Refining a minibinder against mycothiol acetyltransferase

The site on this mycothiol acetyltransferase from Alphaproteobacteria posed a mixed chemical problem. Nonpolar side chains from strands and a helix lay beside loops with exposed backbone groups, with charged residues nearby. A binder had to cover the greasy surface without leaving polar groups stranded.

Target sequence: MSAALHLARPEDIERLLGLVAAFHKEEGLESTDEARYAALIPLLEGIPHGCIYLIGPARAPLGYVIVTFGWSVEFGGMDGFVDEIYIRPAVRGRGIATEVLIQLPKALATAGLTALHLEVERENETAQRLYTRTGFRPRERYMLMSKTL

Starting binder sequence: MSEEERKKLEREAEEALSELLVKNKRAREIAQKMMYGTPTEEEIEELIEAVAKEVKKMGYEEAEEVAKIAREKLRAGDKRFIFRALLEAGAQ

Co-folded model of the target and the binder:
């Protein structure tokens, strides 16, 4: 089964809120309905800082992927970062994530992006193998560091 | 016109641009240049003409208004409009 990608639109907000809430609960992330709505709506309305694709049937999505965008002098243009990727538990193990990770870079290259990045937990060997199989490579010289502002 | 009617026409304009960008490499290159570079006036006009033709092919009820909206957004360099069309085209 091919995992179709559909660019999410404002009318998808209710379906998307349900999926994002489920993912955040599964990951132990504390977020409120209000915070999720406030973060998602601008992306659905098309601000250039990111986008959201629904995975599978548009009216009954199997999951979603959120990509954020930046500008990389090193990679020569706009690049993307996979912020969240979620597949409903009931349909995992069917190769859907693999298909998304093959199709999403193609879709973004068509839009003119030069690179796609992600981060993965060191202990998540299953996800690391998936990312490697689909063409992602570790940038072993680097680590992510953050400061809350 | 009502806000809901305007939004419908804008969605149709975005759809028409997206469909054009799927099948027309030159239009796609111009759209990318509008996002990431500096297009010439001639390139912008070329894209506008191509979108107008696509709108006609798609047979929208309000085709002239759809084409007008697409032209206005492209002339304004509306990056949100252009980028959403590129993102949608890439997903097809």
């Amino acid at each position: 089964m091919s995992a179709a990608l559909h660019l999410a639109r404002p009318e998808d907000i209710e379906r998307l809120l349900g999926l994002v809430a489920a993912f955040h609960k599964e990951e132990g992330l504390e977020s409120t309905d209000e915070a999720r709505y406030a973060a998602l709506i601008p992306l659905l309305e098309g601000i250039p800082h990111g986008c959201i694709y629904l995975i599978g049937p548009a009216r009954a999505p199997l999951g979603y992927v959120i990509v954020t965008f930046g500008w990389s002098v090193e990679f020569g243009g706009m690049d993307g970062f996979v912020d969240e990727i979620y597949i409903r538990p009931a349909v995992r193990g069917r190769g859907i994530a693999t298909e998304v990770l093959i199709q999403l870079p193609k879709a973004l290259a068509t839009a003119g992006l030069t690179a796609l990045h992600l981060e993965v937990e060191r202990e998540n060997e299953t996800a690391q193998r998936l990312y490697t199989r689909t063409g992602f490579r570790p940038r072993e010289r680097y680590m992510l560091m953050s400061k809350t502002l | 016109m009502s806000e809901e009617e305007r939004k419908k026409l804008e969605r149709e304009a975005e759809e028409a641009l997206s469909e054009l960008l799927v099948k027309n490499k030159r239009a796609r290159e111009i759209a990318q240049k509008m996002m990431y570079g500096t297009p010439t006036e001639e390139e912008i006009e070329e894209l506008i003409e191509a979108v107008a033709k696509e709108v006609k092919k798609m047979g929208y009820e309000e085709a002239e208004e759809v084409a007008k909206i697409a032209r206005e957004k492209l002339r304004a360099g509306d990056k949100r409009f252009i980028f959403r069309a590129l993102l949608e085209a890439g997903a097809q």

All structures and outcomes described here are model-based predictions, untested by experiment.

The 92-residue helical binder began with F83, L86, L87 and A91 of helix 5 against the nonpolar surface, and R80, R84 and E88 alongside. Helix 2 contributed Q32 and Y36, while R11 and E14 of helix 1 met the target's charged residues. Each trial added mutations to the best design so far, called the working design.

Trial 1 set E14Q/Y36F/F83K/R84L against the working design, and predicted binding was far weaker. The variant could not be placed reliably on the target, so only the old contacts offered clues. The mutations removed the charge that paired with target R9, stripped the hydrogen-bonding groups from positions 36 and 84, and put lysine where F83 had met target F69, M78 and L113. Any of these could have contributed.

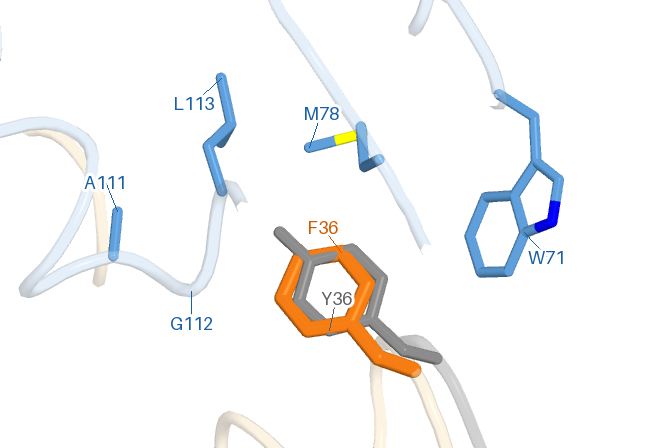
Y36F beside W71, M78, A111 and G112, with the old side chain gray, the new one orange and target residues blue. In every panel, a dashed line is a polar contact in that particular model; the discussion ignores those that don't recur across predictions.

Carrying R11D/F83E/R84K/E88R in trial 2, the modelled complex appeared far less stable than the working design's. Again no dependable arrangement emerged. Binder R11 had formed a salt bridge with target E11, which aspartate could not do, and glutamate at 83 brought a charge to a nonpolar patch. Burying charge costs favorable contact with water, though its share of this loss was unclear.

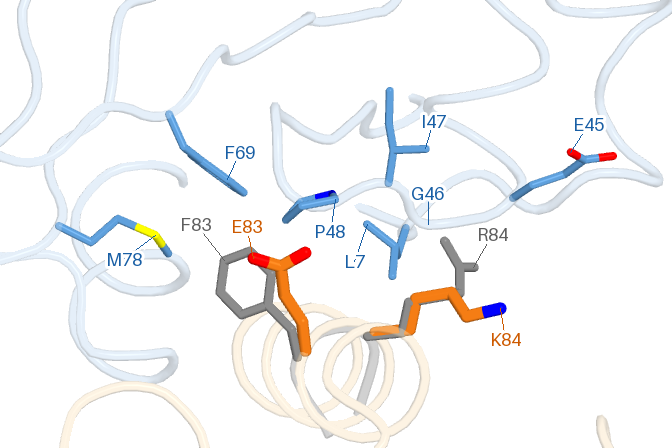
R84K and F83E near target L7, G46, F69 and M78.

In trial 3, F83M appeared to have no real effect on predicted binding. Methionine still rested against target F69 and M78 but lost L113, while binder L87 picked up target A111. A flexible, nonpolar side chain could evidently stand in for the ring. The working design stayed as it was.

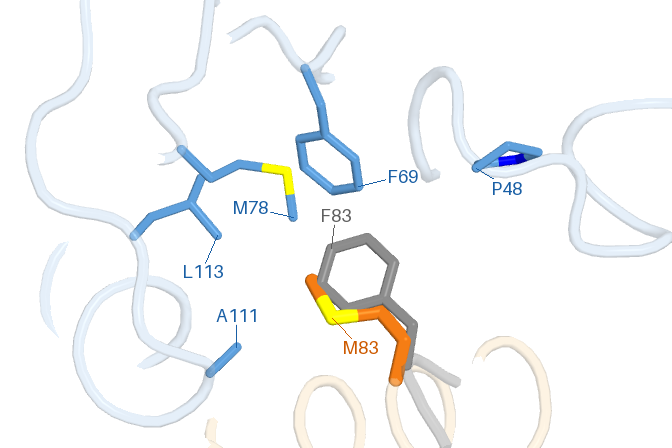
F83M among target F69, M78, A111 and L113.

The takeaway for E14K/Y36F/R84Q/L87P in trial 4 was that predicted binding deteriorated sharply, leaving no trustworthy binding geometry. Binder L87 had nestled against target L7, C51 and F69, with its backbone hydrogen-bonded to Y53. Proline there could have distorted helix 5, and lysine at 14 replaced attraction to target R9 with likely repulsion. Neither effect was isolated.

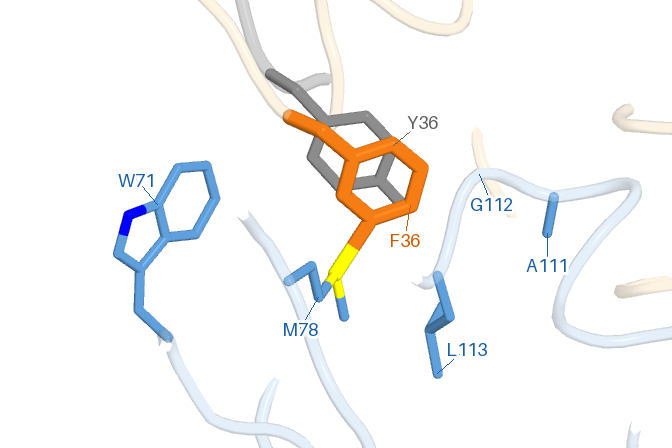
Y36F near target W71, M78, A111 and G112.

Against the target, trial 5's R11H/Y36H/R84H/E88F made for a much worse binder in the model. H36 kept the hydrogen bond to target A111's backbone but lost tyrosine's contact with W71 and M78. H84 still touched target L7, without arginine's bonds to the backbone of A8 and L44, and F88 only grazed L7. H11 traded its salt bridge for a hydrogen bond to target R9. The histidines may have been too short to span their predecessors' contacts.

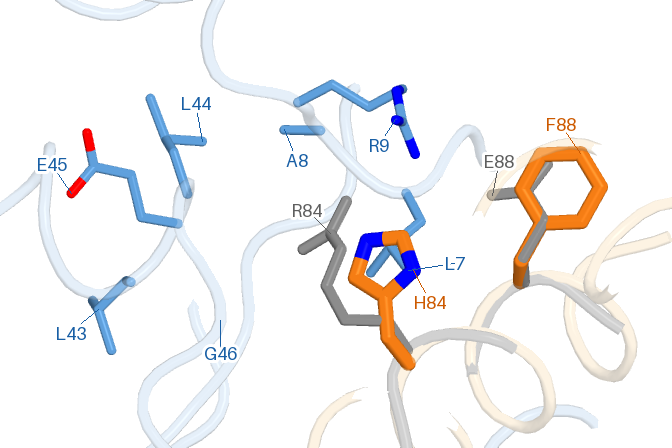
R84H and E88F near target L7, A8, R9 and L44.

In trial 6, the R11A variant's predicted affinity probably stayed level with the working design's. Alanine made no lasting contact, and binder R84 also lost its hydrogen bond to target L44. Arginine at 11 had paired with target E11 but also lay against the positive R9, so attraction and repulsion may have roughly cancelled. The mutation was not kept.

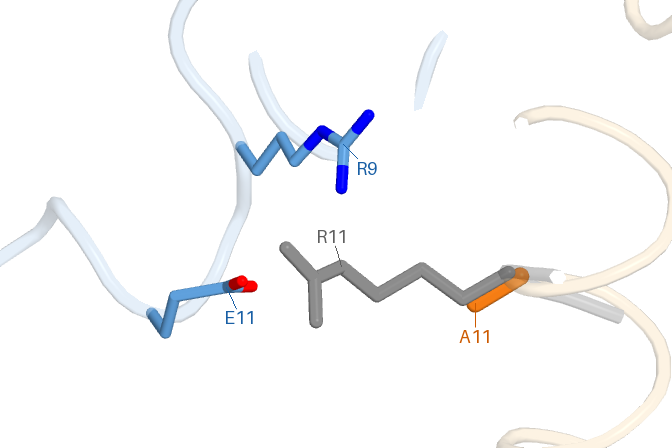
R11A beside target R9 and E11.

Trial 7 compared R11A/Y36F/R75E/G90A with the working design: predicted binding was far weaker, and the binder's position was uncertain. R11A had been harmless alone, and binder R75 had no steady contact with the target. Y36F removed the hydroxyl able to bond to target A111's backbone, while G90A added bulk near target A107 and T110. Both were plausible culprits, though the charge reversal at 75 could have affected the binder itself.

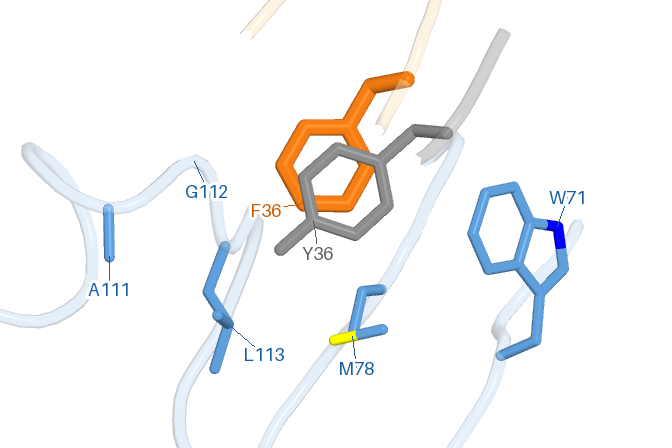
Y36F with target W71, M78, A111 and L113.

With F83I in trial 8, the computed complex appeared about as stable as the working design's. The branched isoleucine only brushed target G46, F69 and M78, and binder L87 again gained A111. Together with F83M, this suggested that position 83 accepted different nonpolar shapes, even with a looser fit. Phenylalanine remained in the working design.

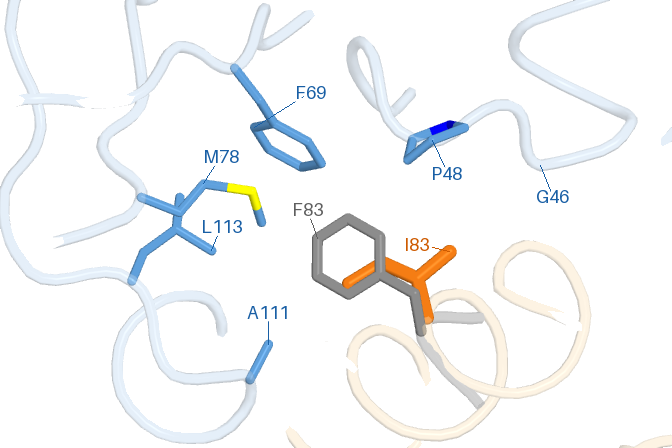
F83I near target G46, F69, M78 and L113.

In trial 9, Q32L appeared to improve predicted binding. Glutamine, on helix 2, had hydrogen-bonded to target T110's backbone and touched G112. Leucine instead leaned on target A111, as binder F83 and L87 now did too, while binder R84 lost its links to target L44 and G46. Enclosing the small alanine in nonpolar side chains may have been worth more than those interactions, since hydrogen bonds at a surface must compete with water. Q32L entered the working design.

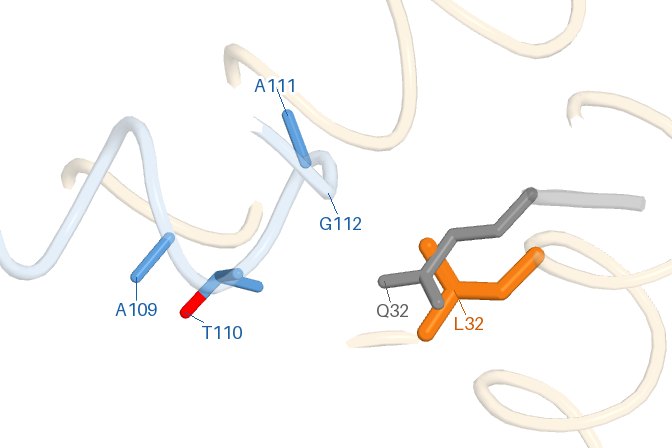
Q32L beside target T110, A111 and G112.

For R84N in trial 10, the takeaway was that predicted binding deteriorated. Asparagine kept contact with target L7 and escaped the like charge of R9, but it lost the hydrogen bond to A8's backbone. Arginine's long reach to that backbone apparently outweighed the repulsion, and R84 was retained.

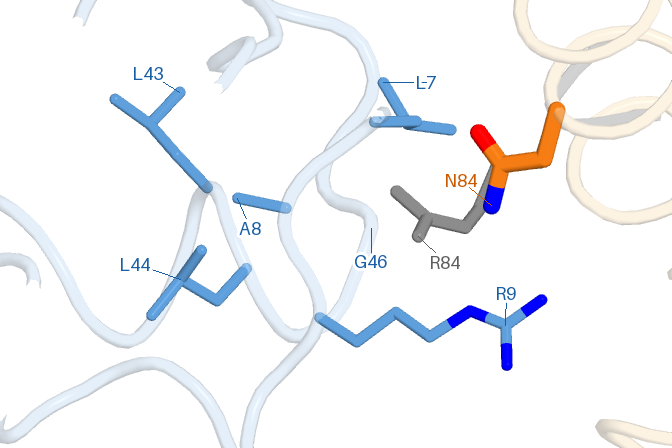
R84N near target L7, A8 and R9.

R80N, in trial 11, made for an essentially unchanged binder in the model. Arginine had lain against target G46 and bonded to its backbone, whereas asparagine only skimmed G46 and P48. Binder R84 regained contact with G46, perhaps compensating. The working design kept R80.

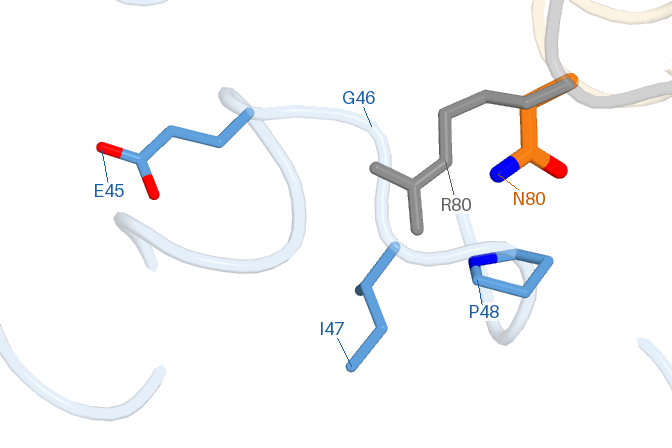
R80N beside target E45, G46, I47 and P48.

In trial 12, the R11Q/L86Y/L87F/E88D variant's predicted affinity probably sank far below the working design's, and no credible complex was found. Binder L86 and L87 had both touched target A111, with L87 also fitted against L7, C51 and F69. Aromatic rings may have overcrowded this space. Shortening binder E88 could also have disturbed its contact with target L7 and the salt bridge it had by then formed with R9.

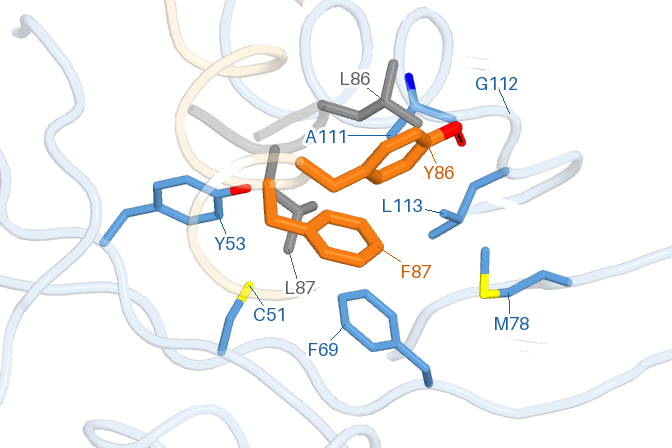
L87F and L86Y near target C51, Y53, F69 and A111.

Trial 13 set R28Q/R80N/F83M/E88M against the working design, and predicted binding was stronger. N80 now hydrogen-bonded to the backbone of target E45 and I47, and both N80 and M83 lay against I47. M83 kept target F69 and A111 but gave up M78 and L113. M88 offered target L7 a nonpolar partner at the cost of the salt bridge to R9, and binder L87 added side-chain contact with target Y53. Q28, like the arginine before it, hardly reached target T110.

R80N and F83M had each been neutral alone in earlier designs, so the gain may have come from their combination or from the other mutations. All four were carried into the working design.

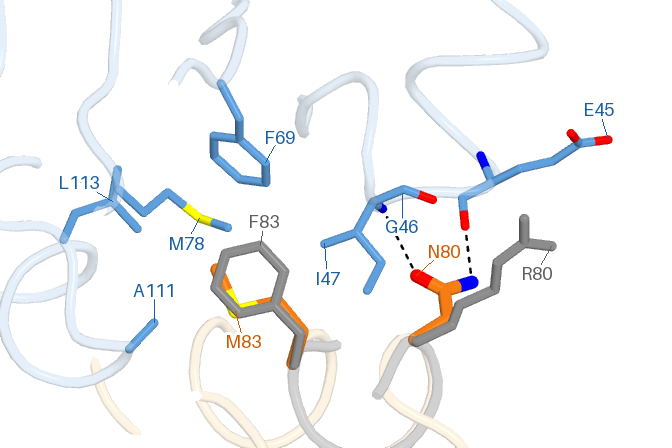
F83M and R80N near target E45, I47, F69 and A111.

Carrying E14A/E15P/Y36L/K79R in trial 14, the modelled complex appeared much less stable than the working design's. L36 barely reached target M78 and G112, losing W71 and the hydrogen bond to A111. A14 lost the salt bridge to target R9, although binder E12 formed one instead. P15 still grazed R9 but may have strained helix 1, and R79 made no steady contact. The lost tyrosine contacts were a likely contributor, though not an isolated one.

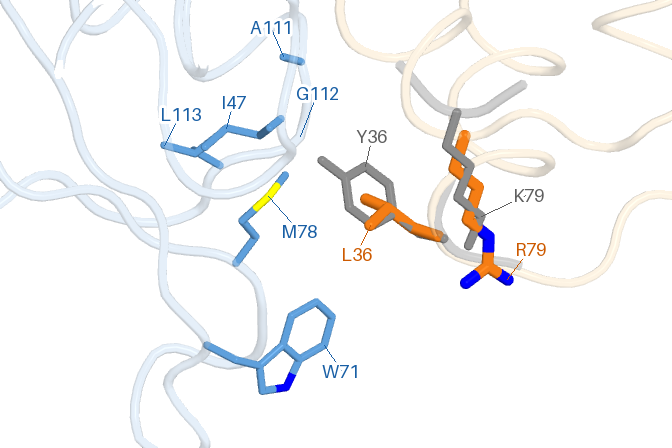
Y36L and K79R with target I47, W71, M78 and A111.

In trial 15, K25P/N80R/M83K/M88E appeared to impair predicted binding severely. K83 bonded to target P48's backbone and still touched F69, but lost I47 and A111. The restored R80 shifted from target I47 to G46, the restored E88 scarcely met L7, and binder L87 lost its side-chain contact with Y53. Charge at 83 may have suited these nonpolar surroundings poorly. P25 stayed clear of the target but could have disrupted helix 2.

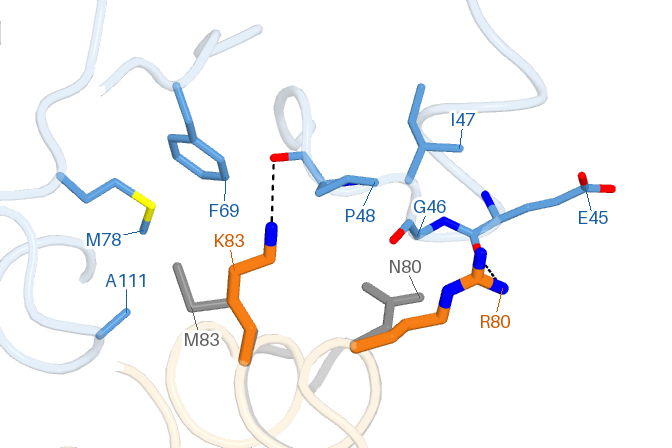
M83K and N80R near target G46, I47, P48 and F69.

The takeaway for R11H/N80Q/M83Q/L87M in trial 16 was a steep fall in predicted binding. Q80 bonded to target G46 instead of E45 and I47, and the polar Q83 only brushed P48, F69 and M78. M87 kept its backbone bond to target Y53 and reached F69 and L108, but no longer nestled against C51 or Y53. H11 bonded to target R9, while the salt bridges from binder positions 11 and 14 disappeared. A poorer fit along helix 5 seemed a reasonable explanation.

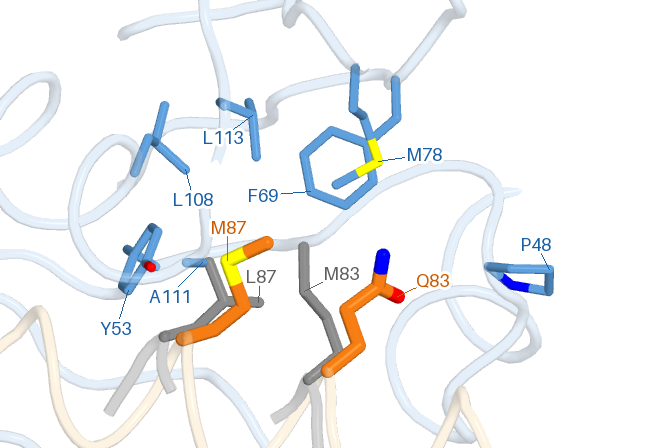
L87M and M83Q among target Y53, F69, M78 and L108.

The best design overall was that of trial 13, carrying R28Q/Q32L/R80N/F83M/E88M. It was predicted to bind far better than the start, with a confidently modelled interface.

Final binder sequence: MSEEERKKLEREAEEALSELLVKNKRAQEIALKMMYGTPTEEEIEELIEAVAKEVKKMGYEEAEEVAKIAREKLRAGDKNFIMRALLMAGAQ

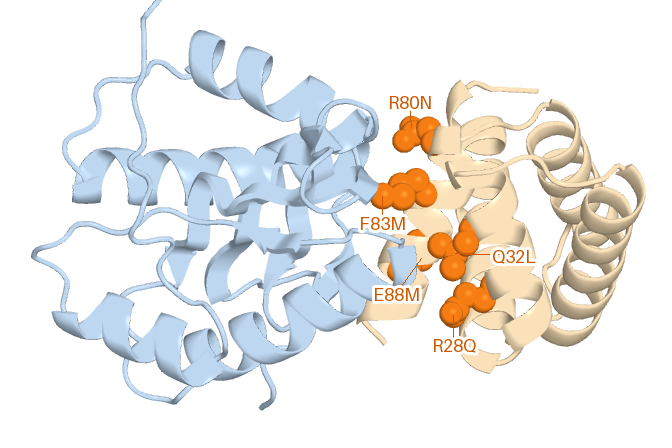
The whole final complex, with the target pale blue, the binder pale orange and side chains that differ from the start as orange spheres.

For this target, the predictions favored nonpolar coverage bordered by hydrogen bonds to its backbone. Binder L32, M83, L86 and L87 surrounded target A111, while L87, M88 and A91 covered the strand surface around L5, L7 and Y53. Position 32 preferred leucine to glutamine, and position 83 accepted phenylalanine, methionine or isoleucine. Position 84 did best with arginine reaching target A8's backbone. Position 80 took arginine or asparagine, the latter bonding to target E45 and I47 in the best design. Binder R11 appeared dispensable.

The predictions also favored keeping binder Y36, with its ring against target W71 and M78 and its bond to A111, along with L87 and the E14 salt bridge, although none was mutated alone. They argued against shortening R84 and, more tentatively because other mutations came along, against polar or charged residues at 83, aromatic rings at 86 and 87, and proline within the helices.